# Substitutions in an antibody Fv against isomaltosyltransferase

The target was isomaltosyltransferase (ctsY) from Sporosarcina globispora.

Target sequence: VEYEAEFGVQSGVSTNTNHAGYTGTGFVDGFETLGDNVAFDVSVKAAGTYTMKVRYSSGAGNGSRAIYVNNTKVTDLALPQTTSWDTWGTATFSVSLSTGLNTVKVSYDGTSSLGINFDNIAIV

Starting Fv, numbered sequentially along each chain: VH: QVQLQESGPGLVKPSETLSLTCTVSGFSITSYYVHWVRQAPGKGLEWLGVIWTEGQTDYNTPFTSRLTISVDTSKNQFSLKLSSVTAADTAVYYCARQWYGRSYGPFDYWGQGTLVTVSS VL: EIVLTQSPDFQSVTPKEKVTITCRASQSIGSDLHWYQQKPDQSPKLLIKRASQSISGIPSRFSGSGSGTDFTLTINSLEAEDAATYYCHQSYYRPLTFGQGTKLEIK

Predicted structure:
């Protein structure tokens, strides 16, 4: 199941369409201030460890974003440089999810770096 | 204190290569992007290009065959070379810093600029 | 590429008056429009970012508005030191482009 970034709950960020190749109706950028994020309600039938992936573009260099699940930081996800701002990559991470609803956030926090364009997140 | 300062020869002969240096301080060159912009005397501003933190470049289309932007991280120096210059390349050349939050953005700090005259 | 057209090209103004400068983009650029002030023999100085966001150290008499294709810079009570050339700048699409400039002079 894919969760389009532009349909997540956006805090401090914005939806844009100024680079080609995104899924859905756009992508999210504008991670400029500590705490800026996109949040998703992710529902699973069983508690367990899941692999999730982020589709992103990082044309300026090797970036990173913090991942939070249910308000607890899980990781600093590395987002290696993409060939250009019109090229999209994927990065994966493991996360423990509880049965039912989980809030997953892609966030700019004190350990995050660079601007990135965020397209979607999915359970692999 | 963020500073950018351009330097280089003020006079270049036609057909030769214009070569400039931008020395920066007060910020991490791995977290901000430096652009080059020029302004012909009495004219407006023209974007030349940007160098990204890993050394990739984006150039404005008219300049792709003549322009090289590079960085020496050990010296906190960015370089601009523009080959095969003509009188049309006479301008004040600026380096400018972009905040990293979006792919492109405003230029929050500029160097003082350096005038380069191309004279036959 | 995006063409930014400023209006007016030139304006002679009286101190204390309200001044409005417009910038029109040839296609939508969202809110990625920035304003700069350039005084003679100086480098440009960022006044307003992303259409309407203020910059620390810039007097509150400067404000910006607009989105999409139509943008405005307003100086609510002009001061003598505001005599300068003003440029809009878009960062939404490569190549980055600037408006042609608006020169303000004091009567």

All structures and effects reported here came from computational prediction of the interface, and none was measured.

## CDR-H3 and the light-chain loops

The first mutant combined heavy-chain p.Trp99Ser/light-chain p.Asp32Ala. The tryptophan had only grazed target Glu32, and the aspartate had no consistent partner on the target. For predicted binding, the pair was very harmful, and the starting design remained the template. The mutant could not be placed reliably on the target. The sparse original contacts did not explain the loss, and neither substitution could be blamed alone.

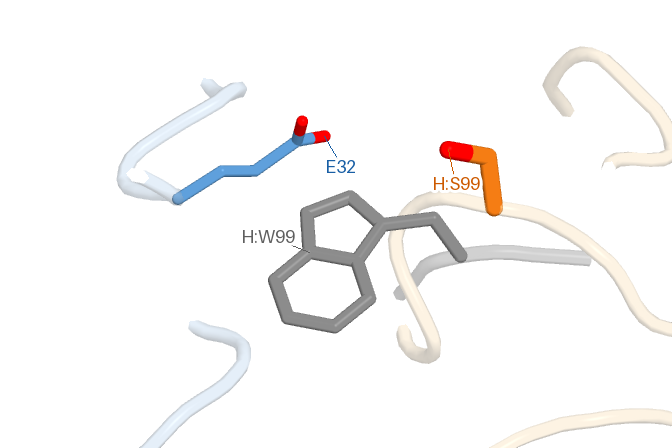
Heavy-chain p.Trp99Ser near target Glu32, with the old binder overlaid on the new pose, the old side chain gray, the new one orange and target residues blue. Here and below, any dashes link polar atoms that lie close in one sampled model; only those that persist from model to model count as bonds in the text.

Heavy-chain p.Arg102Leu replaced an arginine that formed salt bridges with target Asp29 and Glu32, hydrogen-bonded to Ser14 and lay against Gly30 and Glu32. When evaluated, the mutant was predicted to be equivalent to the template and was set aside. Leucine only brushed target Asp29, Gly30 and Glu32, but heavy-chain Trp99 and Tyr100 gained contacts with Glu32, perhaps offsetting the lost salt bridges.

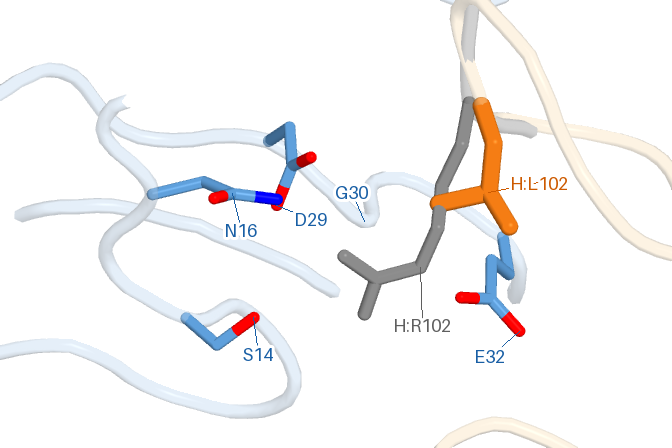
Heavy-chain p.Arg102Leu with target Ser14, Asp29, Gly30 and Glu32.

Light-chain p.Tyr93Arg removed a CDR-L3 ring that rested on target Asn18. The modeled complex suggested tighter binding, and this mutant became the template. Arginine made only glancing contact with target Thr17 and Asn18, while light-chain Tyr92 exchanged its contacts with target Asn16 for a hydrogen bond to Thr17. The gain may have come from this neighbor settling differently against the polar target loop.

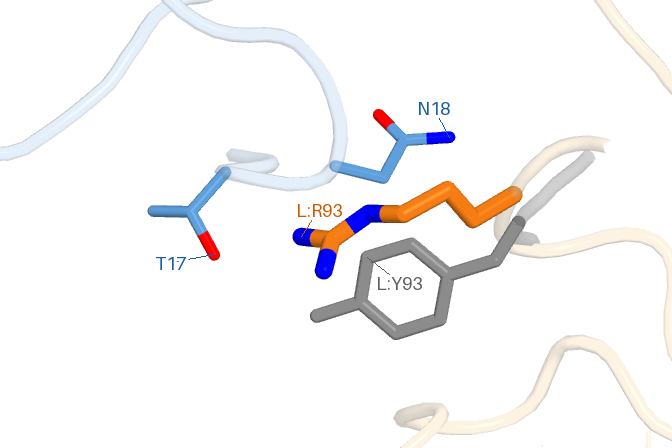
Light-chain p.Tyr93Arg with target Thr17 and Asn18.

Heavy-chain p.Ser103Leu altered a serine that hydrogen-bonded to target His19 and fitted against both His19 and Trp85. The substitution was severely damaging to predicted binding and was dropped. No dependable binding orientation emerged. Leucine has no hydroxyl to keep the hydrogen bond, and it was probably too bulky for the space beside the two rings.

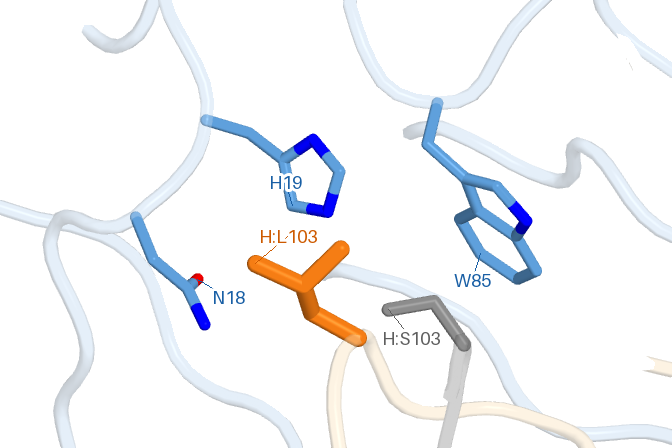
Heavy-chain p.Ser103Leu with target Asn18, His19 and Trp85.

Heavy-chain p.Tyr100Trp enlarged a residue that hydrogen-bonded to target Tyr108, lay across Tyr108, Ser113 and Leu114, and shared a backbone hydrogen bond with Gly115. The computed verdict was neutral, so tyrosine stayed. Tryptophan preserved both bonds and the packing against target Ser113 and Leu114, suggesting that either aromatic side chain could serve this patch.

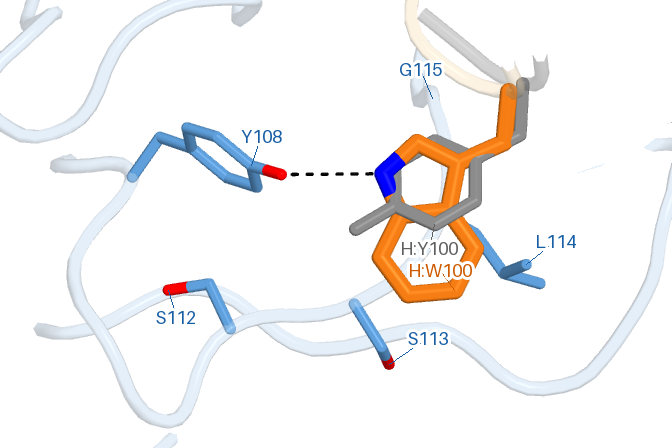
Heavy-chain p.Tyr100Trp with target Tyr108, Ser113, Leu114 and Gly115.

Heavy-chain p.Arg102Trp exchanged the arginine that engaged target Ser14, Asp29, Gly30 and Glu32. Modeling indicated essentially unchanged binding, and the template was kept. Tryptophan covered target Asp29, Gly30 and Glu32 and hydrogen-bonded to Glu32, as heavy-chain Trp99 now also did. These contacts apparently balanced the lost salt bridges.

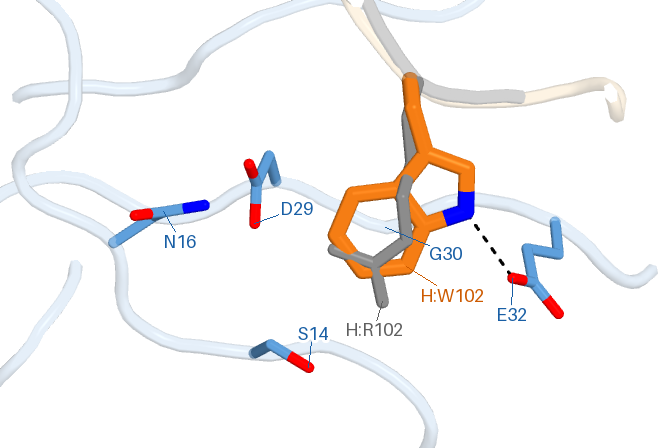
Heavy-chain p.Arg102Trp with target Ser14, Asp29, Gly30 and Glu32.

Heavy-chain p.Tyr100Ser removed the ring that spanned target Tyr108, Ser113 and Leu114. For predicted binding, this was harmful, and it was not carried forward. Serine kept only the backbone bond to target Gly115, and heavy-chain Arg102 lost its contacts with target Ser14 and Gly30. Together with the tolerance of tryptophan, this implied that the position needed a large side chain to reach the target's tyrosine and leucine.

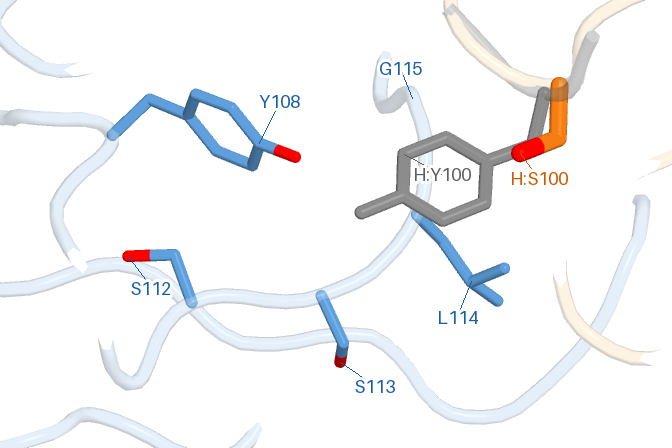
Heavy-chain p.Tyr100Ser with target Tyr108, Ser113, Leu114 and Gly115.

Heavy-chain p.Arg102Tyr put a phenol in place of the arginine paired with target Asp29 and Glu32. The prediction for this mutant was favorable, and it became the template. Tyrosine lay over target Asp29, Gly30 and Glu32 and hydrogen-bonded to Glu32. That glutamate also gained a hydrogen bond from heavy-chain Trp99 and packing from heavy-chain Tyr100, which traded its bond with target Gly115 for one to the Leu114 backbone.

A flat ring can approach a glycine closely, but tryptophan had made the same direct contacts without benefit. The smaller tyrosine may have fitted better, although the contacts alone did not settle this.

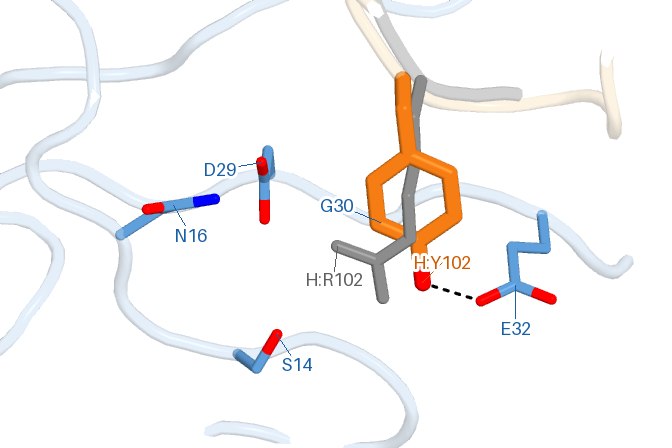
Heavy-chain p.Arg102Tyr with target Ser14, Asp29, Gly30 and Glu32.

## CDR-H2 and CDR-L2

Heavy-chain p.Glu54Gly removed the side chain from a CDR-H2 residue that leaned on target Gly61 and Gln81 and shared a backbone hydrogen bond with Ala60. The modeled complex suggested no real change in binding, and the template stood. The backbone bond survived, while the packing was lost, as was a salt bridge between light-chain Arg94 and target Asp86. The glutamate side chain seemed to offer little net benefit.

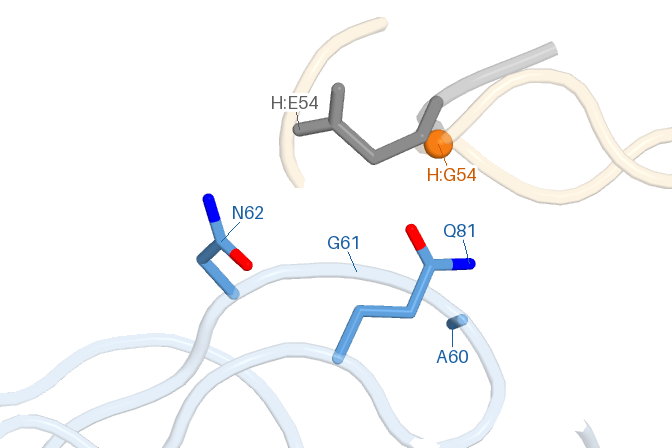
Heavy-chain p.Glu54Gly with target Ala60, Gly61 and Gln81.

Light-chain p.Arg50His changed a CDR-L2 arginine that hydrogen-bonded to target Ser14. For predicted binding, the substitution was inconsequential, and arginine was retained. The shorter histidine made no persistent contact, so the original bond probably contributed little.

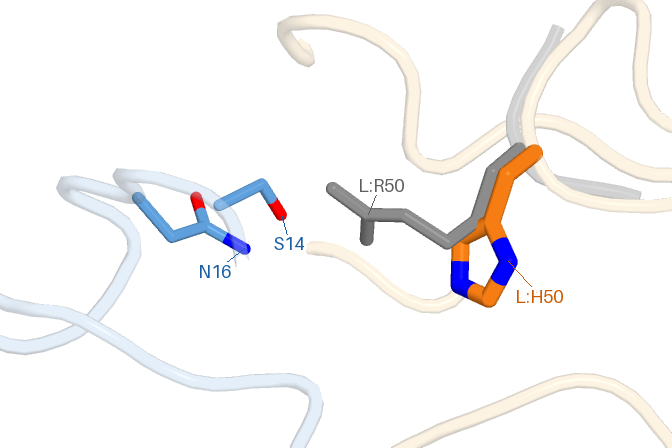
Light-chain p.Arg50His with target Ser14 and Asn16.

Heavy-chain p.Glu54Asn placed a shorter, neutral amide where glutamate had met target Ala60, Gly61 and Gln81. The mutant was computed to be an improvement and became the template. Asparagine kept the backbone bond to target Ala60, nestled against Ala60 and Gly61, and added hydrogen bonds to Gln81 and the Gly59 backbone. Since glycine had removed the charge without benefit, the gain likely reflected the fit of a compact side chain able both to donate and to accept hydrogen bonds.

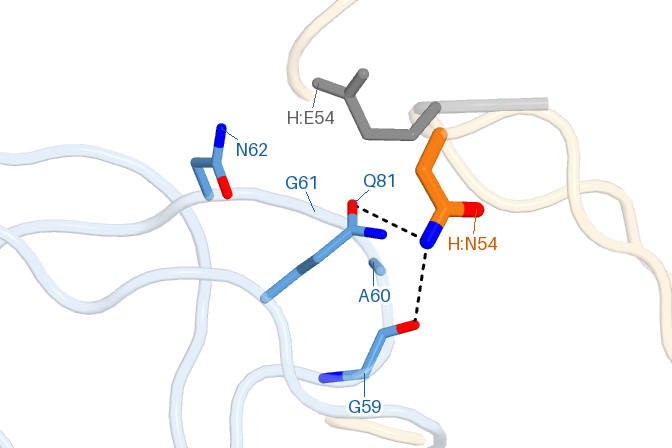
Heavy-chain p.Glu54Asn with target Gly59, Ala60, Gly61 and Gln81.

Heavy-chain p.Gln56Leu replaced a glutamine that, in this template, only skimmed target Gly59 and Thr83. Modeling pointed to about the same binding, and the substitution was not kept. Leucine made faint contact with target Thr83. Heavy-chain Asn54 lost its bonds to target Gly59 and Gln81 but gained one to the Ala60 backbone, suggesting that its exact partners could vary.

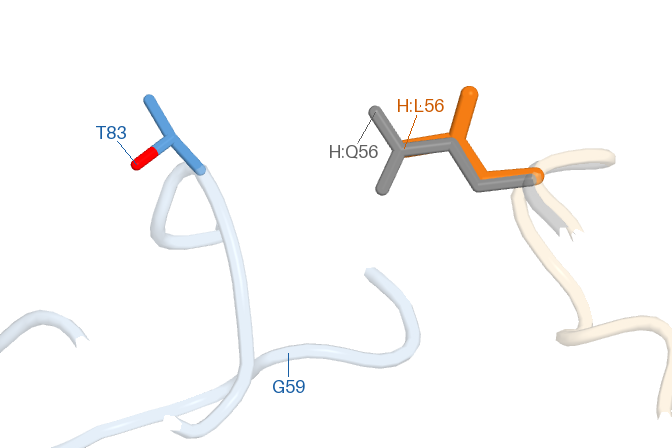
Heavy-chain p.Gln56Leu with target Gly59 and Thr83.

Heavy-chain p.Trp52Ile exchanged the indole that sat against target Ala60 and Trp85 for a branched aliphatic group. Predicted binding suffered greatly, and tryptophan stayed. The mutant had no trustworthy placement on the target. Hydrophobicity alone appeared insufficient, probably because isoleucine lacked the breadth to span both target residues.

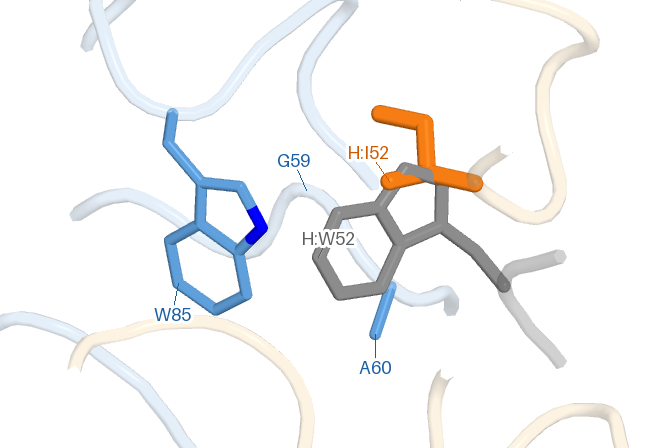
Heavy-chain p.Trp52Ile with target Gly59, Ala60 and Trp85.

Heavy-chain p.Gln56His introduced an imidazole where glutamine lightly met target Gly59 and Thr83. The computed effect was negligible, and the template was unchanged. Histidine just reached target Gln81 and Thr83. With three different side chains performing alike, the position appeared peripheral.

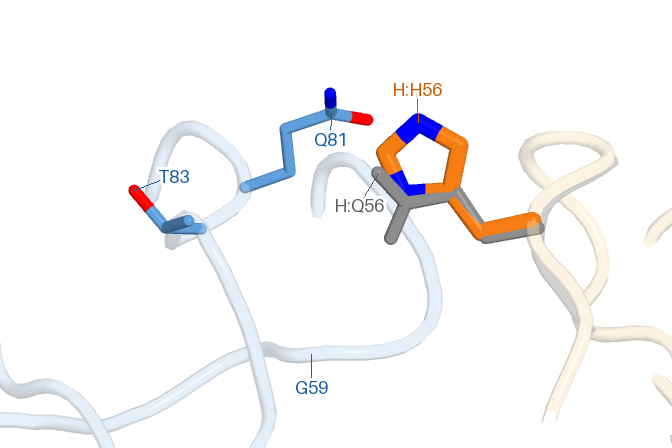
Heavy-chain p.Gln56His with target Gly59, Gln81 and Thr83.

## The whole interface

The best design carried heavy-chain p.Glu54Asn/p.Arg102Tyr and light-chain p.Tyr93Arg. It was predicted to bind far better than the starting Fv, and its interface was modeled with confidence.

Final Fv: VH: QVQLQESGPGLVKPSETLSLTCTVSGFSITSYYVHWVRQAPGKGLEWLGVIWTNGQTDYNTPFTSRLTISVDTSKNQFSLKLSSVTAADTAVYYCARQWYGYSYGPFDYWGQGTLVTVSS VL: EIVLTQSPDFQSVTPKEKVTITCRASQSIGSDLHWYQQKPDQSPKLLIKRASQSISGIPSRFSGSGSGTDFTLTINSLEAEDAATYYCHQSYRRPLTFGQGTKLEIK

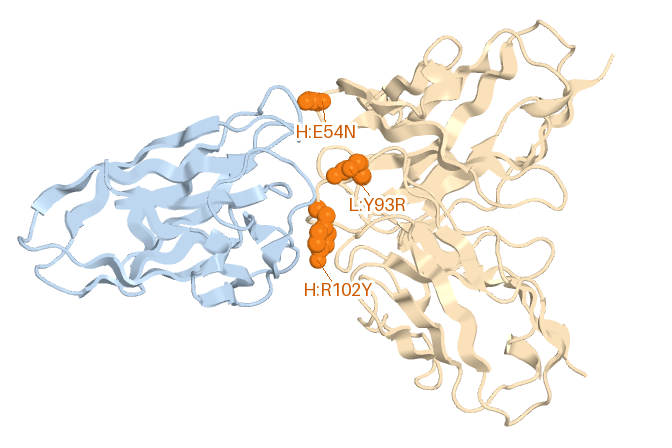
The final complex, with the target pale blue, the binder pale orange and side chains that differ from the start as orange spheres.

The predictions favored aromatic side chains at three heavy-chain positions: tryptophan at 52 against target Ala60 and Trp85, tyrosine or tryptophan at 100 by target Tyr108 and Leu114, and tyrosine at 102 over target Asp29, Gly30 and Glu32. Despite facing an acidic patch, position 102 needed no positive charge. Compact polar residues suited two other heavy-chain sites, with Ser103 beside target His19 and Trp85, and Asn54 along target Gly59 to Gly61.

In the light chain, arginine was preferred to tyrosine at 93, beside the Tyr92 that engaged target Thr17 and Asn18. Heavy-chain position 56 and light-chain position 50 tolerated the substitutions tried. The predictions argued against heavy-chain changes that removed the ring at 52 or 100 or put a bulky hydrophobic residue at 103, and against shrinking heavy-chain Trp99 and light-chain Asp32 together, which in the final model hydrogen-bonded to target Glu32 and Asn16, respectively.